# Side-chain replacements in a minibinder for a DUF5615 protein

The target was a DUF5615 domain-containing protein from Saprospirales, possibly a single domain of the full protein.

Target sequence: MILADENLNFKFVQSLRDEGYPVTTIQDKQLQGISDQMVIEVAQHQSAVVLTEDKDFGELVYAHNLQDTTIIFLRYRKPELEITNKLLLQVVKDYYLKPGKRFITIARGFIRVNEL

Starting minibinder, 74 residues: SSSELEEEIRRKVERIRELAGSADNLAKFVELFFERIKGKSEEEKVKSLRGLAQLLQIMVDMLEYKKRKREAQQ

Modelled complex:
């Protein structure tokens, strides 16, 4: 499942949902869009993806000793929204349900993967 | 034990309710999750519940982080 920061540009949330990914946010209506697929994925120890535009938050979550968690940090300006979204979809396709722990940065048209 | 992890998970749901003002959909999800794993061995239950507890901890961290940022802005 994908956990999105509530301040994330909604275009990213919508494009991931359009591709069929279970995306939820931590808002006043927690876990909106929870599906049977999310229950199955969590019950079978599937990896989580945390998607944020806040680097400090991403690093805080990454510093927890969590298993099979991918942090995706997005840094972009308004003209870069479309290319950032394309790169996000590619990164999610490559790493969704992939075992391991990593911090991925999508910045200014580039992708950097840090694994431990 | 699986029962200890279930209690931990329920406490995290209540923490989320405290921080976000509501957790009704999350509470329903957690109870459905407990029902779905009910037929698993104790070992598999513990693995499943640890995965759920990890997910909830990420949510707590996110909410607590946002609370601290709001308070810092006065």
């Amino acid at each position: 499942m994908i956990l999105a920061d509530e301040n994330l540009n909604f275009k990213f949330v919508q494009s991931l949902r359009d591709e069929g990914y279970p995306v939820t946010t931590i808002q006043d209506k927690q876990l909106q869009g929870i599906s049977d697929q999310m229950v199955i994925e969590v019950a079978q120890h599937q990896s989580a993806v945390v998607l944020t535009e806040d680097k400090d938050f991403g690093e805080l979550v990454y510093a927890h000793n969590l298993q099979d968690t991918t942090i995706i940090f997005l840094r972009y300006r308004k003209p870069e929204l479309e290319i950032t979204n394309k790169l996000l979809l590619q990164v999610v396709k490559d790493y969704y349900l992939k075992p391991g722990k990593r911090f991925i940065t999508i910045a200014r048209g580039f992708i950097r993967v840090n694994e431990l | 034990s699986s029962s200890e992890l279930e209690e931990e998970i329920r406490r995290k749901v209540e923490r989320i309710r405290e921080l976000a003002g509501s957790a009704d959909n999350l509470a329903k999800f957690v109870e459905l999750f407990f029902e779905r794993i009910k037929g698993k061995s104790e070992e598999e239950k513990v693995k499943s519940l640890r995965g759920l507890a990890q997910l909830l901890q990420i949510m707590v961290d996110m909410l607590e982080y946002k609370k601290r940022k709001r308070e810092a802005q006065q």

The site spanned helices, strands and loops of the target. It included a nonpolar stretch from I34 to A43, a hydrophobic patch around L3, I26 and F57, and the acidic loop residues D5, E6 and D54. The binder met it with its second and third helices. All structures and effects described here came from structure prediction, and binding was never measured. Each step was made on the current lead, the best design up to that point, and compared with it.

## 1. A20Y and E44L

Binder residues A20, in helix 1, and E44, in helix 3, had no steady contact with the target. Replacing both was expected to leave affinity about the same, and neither replacement was kept. The variant could not be placed reliably on the target, so its contacts remained unknown.

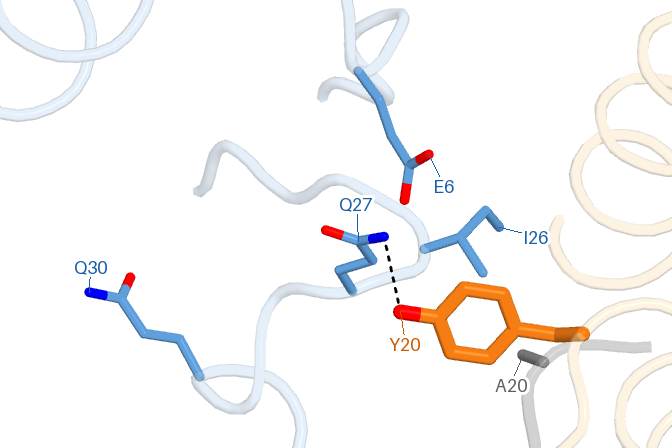
A20Y near target E6, I26, Q27 and Q30, with the old side chain gray, the new one orange and the target's residues blue. Only one of the repeated predictions is pictured each time, with dashes for its possible hydrogen bonds; some don't hold up in repeat predictions, and the text doesn't count them.

## 2. Q54D and Y65Q

In helix 3, binder Q54 hydrogen-bonded to target T69 and the backbone of Q67. Binder Y65 hydrogen-bonded to target D54 and lay against F57 and L60. The double variant was expected to be a weaker binder and was dropped. Its binding geometry was uncertain. Losing the aromatic ring and adding a negative charge near backbone carbonyls were both plausible costs, but could not be separated.

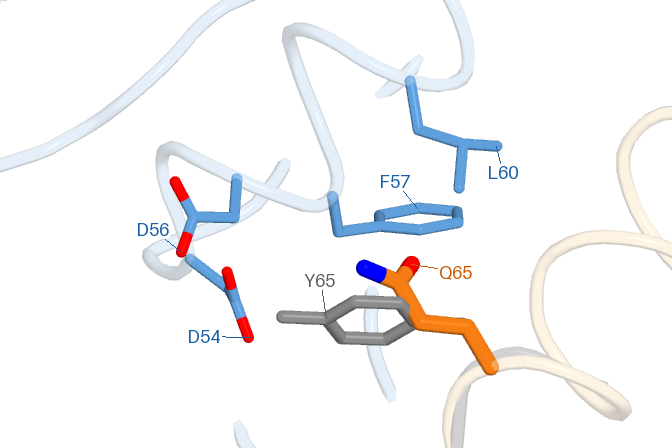
Y65Q with target D54, D56, F57 and L60, the variant overlaid on the earlier design's pose.

## 3. K66Y

Binder K66, late in helix 3, formed salt bridges with target D5 and E6. Tyrosine here was expected to enhance affinity, and the variant became the current lead. Y66 hydrogen-bonded to D5 and rested against both acidic residues, while binder R70 picked up a salt bridge to E6. Binder S48 lost some contact with target A43. The ring probably covered the loop better than a flexible lysine, with R70 preserving the charge pairing.

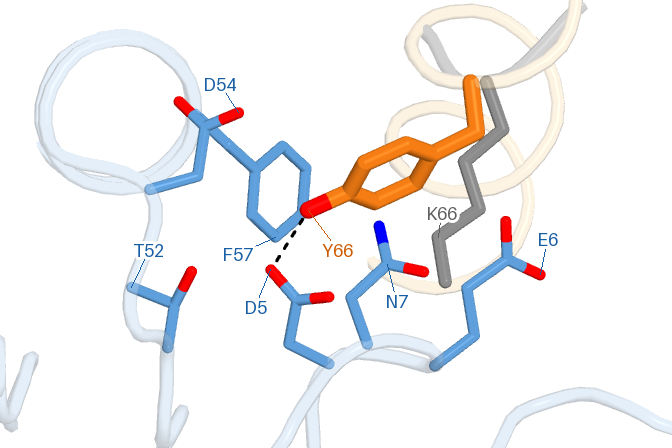
K66Y beside target D5, E6, N7 and F57.

## 4. Y66G

The next replacement removed the side chain of binder Y66, which held target D5 and E6. It was expected to reduce affinity sharply, so tyrosine stayed. No trustworthy arrangement of the complex emerged. Glycine offers neither a contact surface nor a side-chain hydrogen bond, and its flexibility may also have loosened the helix.

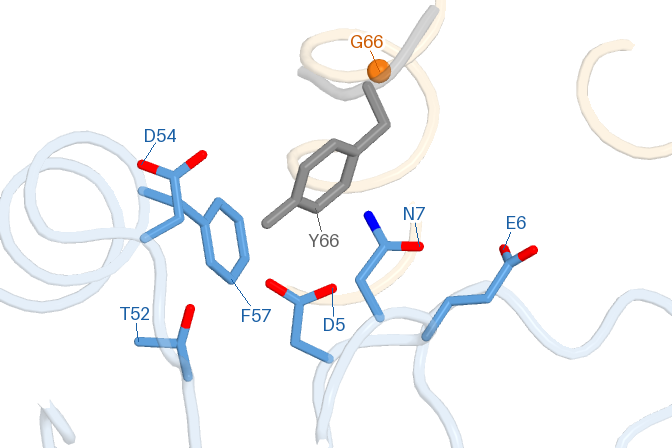
Y66G beside target D5, E6, N7 and F57.

## 5. D61L

Binder D61, in helix 3, had hydrogen-bonded to target H64 at the start, but in the current lead it only grazed F57. The leucine variant was expected to be a much stronger binder and became the current lead. L61 lay against target H64, and binder Q54, I58 and Y65 added contacts with target Q67, L66 and D56, respectively. Exchanging a poorly paired charge for a helix-favoring hydrophobe probably let this whole stretch settle closer.

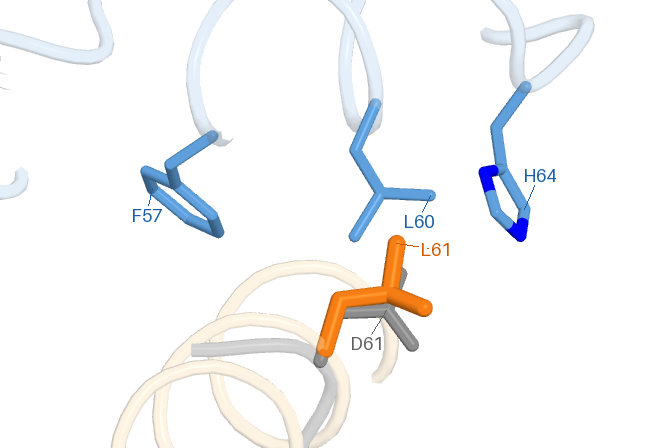
D61L among target F57, L60 and H64.

## 6. L55I

Binder L55, in helix 3, sat against target M1 and L3. With isoleucine, no real change in affinity was expected, and the current lead stood. I55 kept both contacts and also reached target V42. This nonpolar spot seemed to accept either branching pattern.

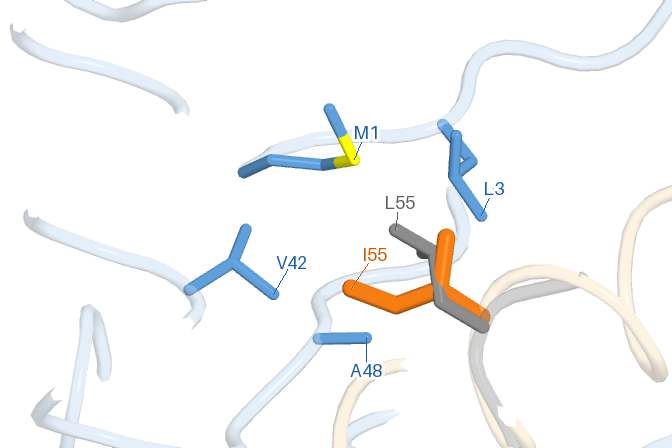
L55I among target M1, L3, V42 and A48.

## 7. M62F

Binder M62, in helix 3, nestled among target D5, I26 and F57. Phenylalanine was expected to reduce affinity and was not kept. F62 retained those neighbors and added E6, while binder L61 reached target V61. However, binder Y66 lost E6 as it gained a hydrogen bond to target D54, and the salt bridge from binder R70 to E6 disappeared. The rigid ring may have disturbed its neighbors where methionine could bend to fit.

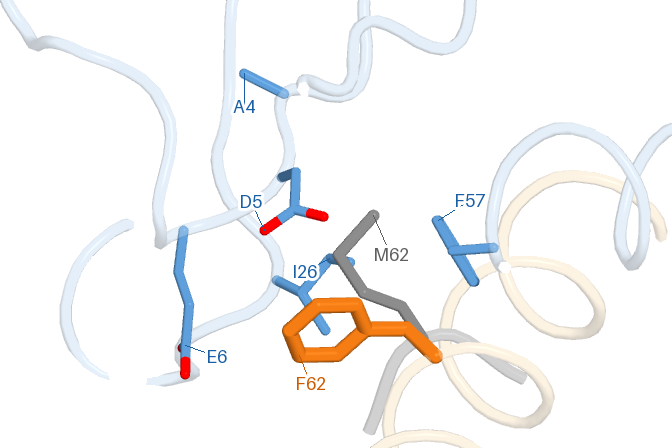
M62F among target D5, E6, I26 and F57.

## 8. Y66P

In the current lead, binder Y66 hydrogen-bonded to target D5 and also touched E6 and F57. A weaker binder was expected with proline, so tyrosine remained. P66 made no lasting target contact. Binder M62 gained target L3, but binder Y65 lost target D56 and binder R70 lost its salt bridge. Proline was probably too short to reach the loop, and it tends to distort helices.

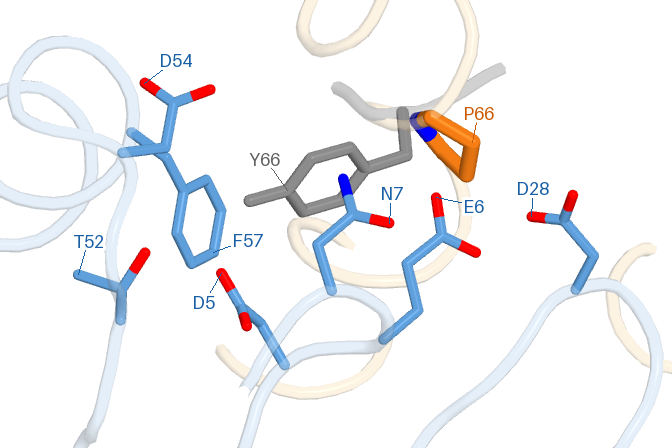
Y66P beside target D5, E6, N7 and F57.

## 9. F29K and Y65A

Binder F29, in helix 2, covered target M1, I34, V39 and V42. Binder Y65 hydrogen-bonded to target D54 and leaned on D56, F57 and L60. Together the replacements were expected to reduce affinity greatly, and both were discarded. The model found no dependable placement for the variant. A charge facing a nonpolar surface and the loss of a broad ring contact could each have contributed.

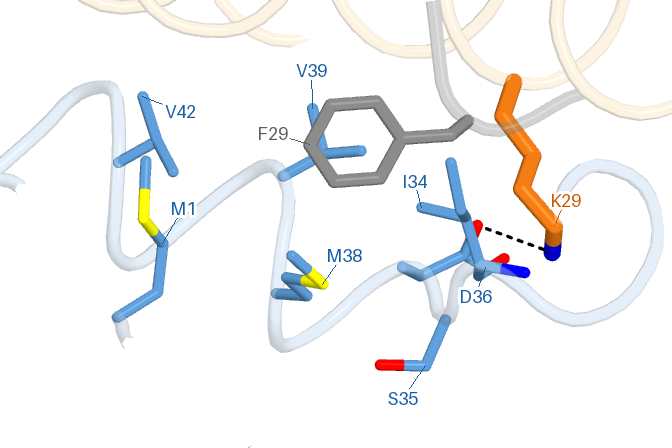
F29K facing target M1, I34, M38, V39 and V42.

## 10. Y66W

Tryptophan replaced binder Y66, the partner of target D5, E6 and F57. Expected affinity was essentially unchanged, and the current lead kept its tyrosine. W66 preserved the hydrogen bond to D5 and the contact with E6, and touched target N7 and D54 in place of F57. Both side chains combine a flat ring with a hydrogen-bond donor, which likely explained their equivalence.

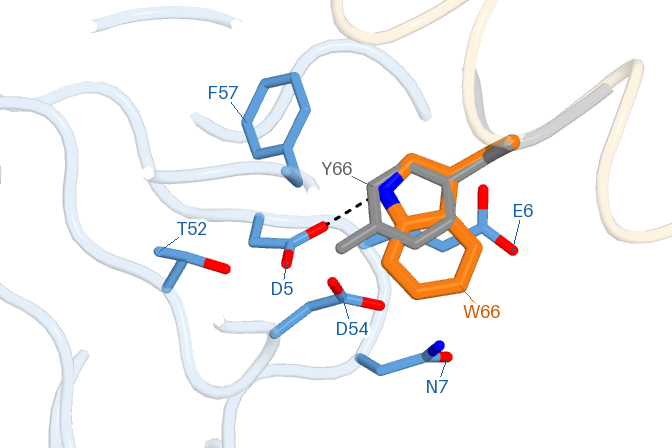
Y66W beside target D5, E6, N7, D54 and F57.

## 11. I37V

Binder I37, in helix 2, only brushed target A43. The valine variant was expected to bind about equally well and was not adopted. V37 was just as marginal a contact, suggesting that the missing carbon had done little at the interface.

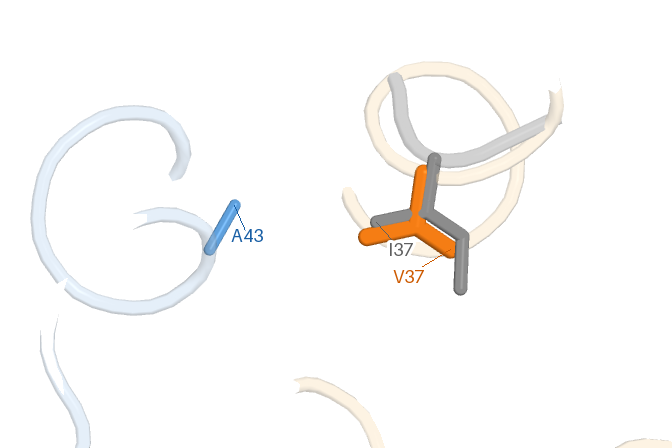
I37V near target A43.

## 12. A20Y and Y66I

Binder A20 had no steady target partner, whereas binder Y66 engaged target D5, E6 and F57. This combination was expected to be a far weaker binder and was set aside. Y20 hydrogen-bonded to the backbone of target D28 and touched L31, but I66 made no steady contact. Binder M62 shifted from target D5 to L3, and binder K47 and L61 gained contacts with target Q46 and V61, respectively. Losing the ring at 66 was the likelier cause, given steps 4 and 8, although neither replacement was tested alone.

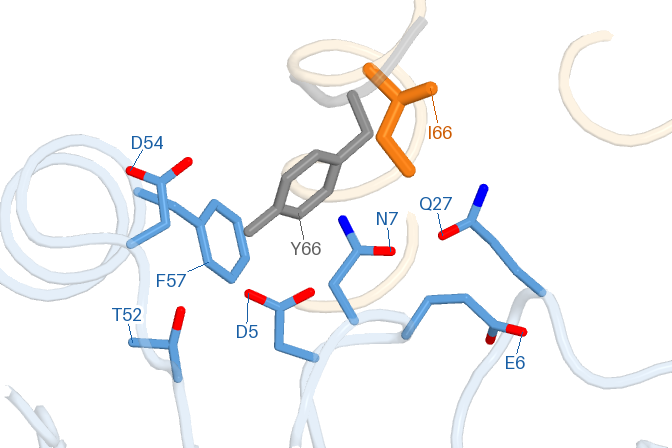
Y66I beside target D5, E6, N7 and F57.

## 13. L61F

Binder L61 rested on target H64. Enlarging it to phenylalanine was expected to reduce affinity, so leucine was retained. F61 also rested on H64, and the contacts did not explain the difference. Leucine's smaller size or stronger helix preference may have mattered.

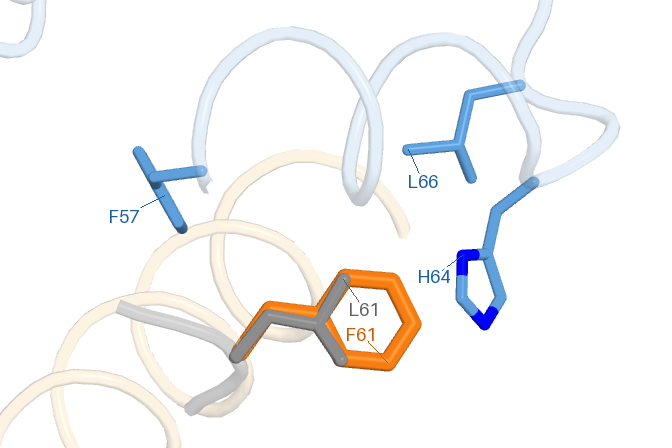
L61F among target F57, H64 and L66.

## 14. K47E

Binder K47, early in helix 3, lay against target Q46. Reversing its charge was expected to make little difference to affinity, and the current lead was unchanged. E47 made only glancing contact with Q46. With an uncharged partner, the sign of the charge apparently counted for little.

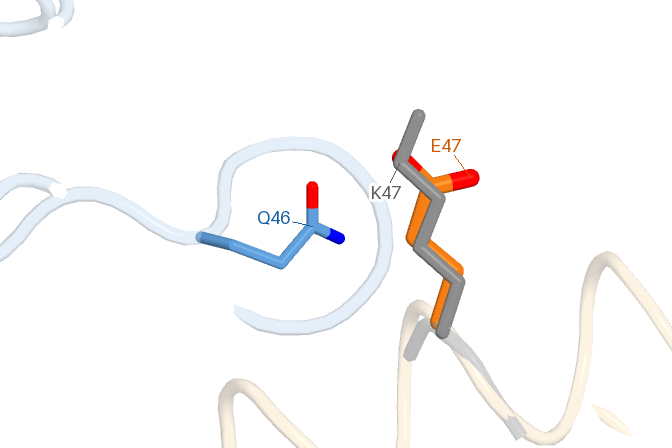
K47E next to target Q46.

## 15. G51N

Binder G51, in helix 3, had only a faint contact with target Q46. The asparagine variant was expected to be neither a stronger nor a weaker binder and was not carried forward. N51 hydrogen-bonded to the backbone of target V42, A43 and H45 and touched Q46, while binder K40 lost its bond to the A43 backbone. That loss, plus the cost of stripping water from an amide, may have offset the new bonds.

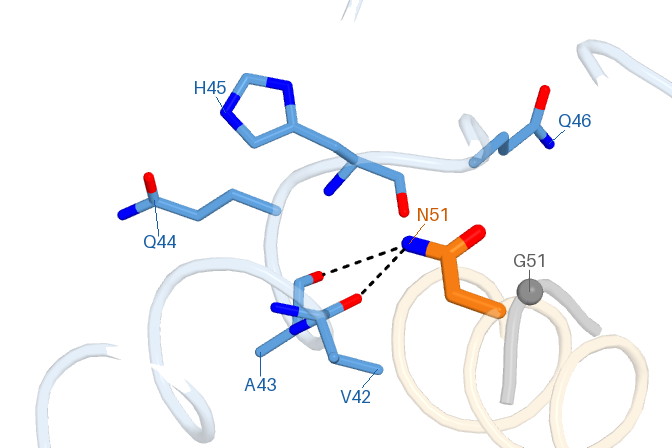
G51N beside target V42, A43, H45 and Q46.

## 16. S48Y

Binder S48, in helix 3, hydrogen-bonded to the backbone of target A43. Tyrosine in its place was expected to reduce affinity, and serine stayed. Y48 touched A43 without making that bond. Binder K40 also lost its bond to A43, and binder R36 lost contact with target I40. The bulky ring probably pushed apart a region where serine allowed a close approach.

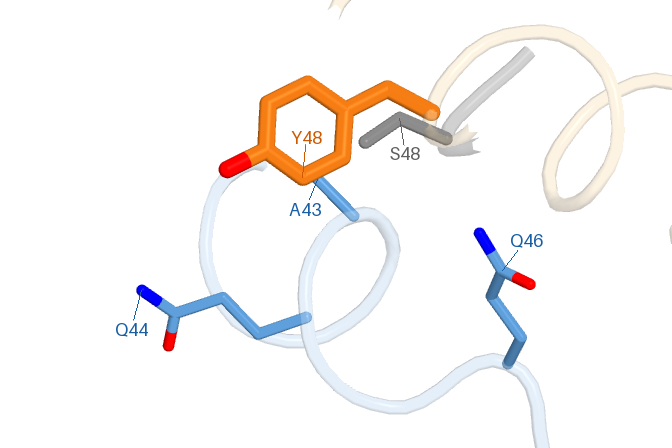
S48Y beside target A43, Q44 and Q46.

## 17. Q54K and L55I

Binder Q54 touched target L66 and Q67 and hydrogen-bonded to the Q67 backbone, while binder L55 sat against target M1 and L3. The pair of replacements was expected to enhance affinity, and both entered the current lead. K54 hydrogen-bonded to the backbone of target Q46, Q67 and D68 while staying against L66, and I55 again added V42. Since L55I alone had been neutral in step 6, lysine probably supplied the gain, its ammonium group suiting a cluster of backbone carbonyls. A joint effect remained possible.

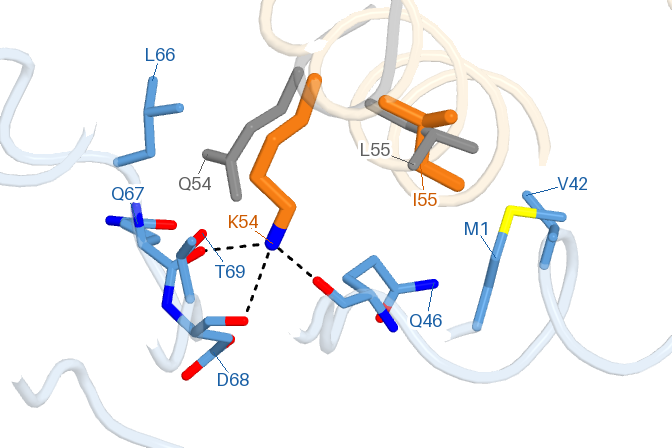
Q54K and L55I among target M1, V42, Q46, L66, Q67 and D68.

## The resulting design

The best design came from step 17 and carried Q54K, L55I, D61L and K66Y. It was expected to be a much stronger binder than the starting design, and its interface was modelled with confidence.

Final sequence: SSSELEEEIRRKVERIRELAGSADNLAKFVELFFERIKGKSEEEKVKSLRGLAKILQIMVLMLEYYKRKREAQQ

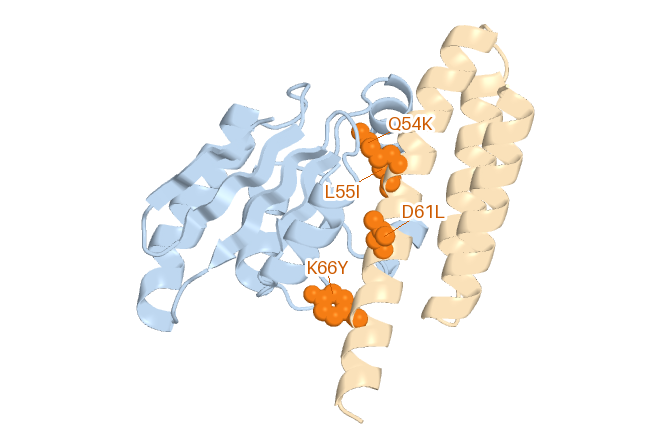
The whole final complex, with the target pale blue, the binder pale orange and the side chains that differ from the start as orange spheres.

## What the target wants from a binder

The predictions favored a helix 3 that paired a nonpolar face with well-placed hydrogen-bond donors. At binder position 66, they favored an aromatic donor, tyrosine or tryptophan, against target D5 and E6. Position 61 did best with leucine against target H64, and position 62 with flexible methionine near target I26 and F57. Position 55 accepted leucine or isoleucine. Lysine at 54, alongside I55, suited the target backbone at Q46, Q67 and D68, and a small serine at 48 suited the backbone of target A43.

Binder F29 and Y65 also appeared worth keeping as aromatics, though they were only replaced in combinations. Binder F33, I58 and M59 supplied further nonpolar contacts but went untested. Positions 37, 47 and 51 tolerated the replacements tried without a predicted gain.

The predictions argued against glycine, proline and probably isoleucine at binder position 66, aspartate at 61, phenylalanine at 61 or 62, and tyrosine at 48. Extra contacts alone did not ensure higher predicted affinity, particularly when they came at the expense of a neighbor's hydrogen bond or salt bridge.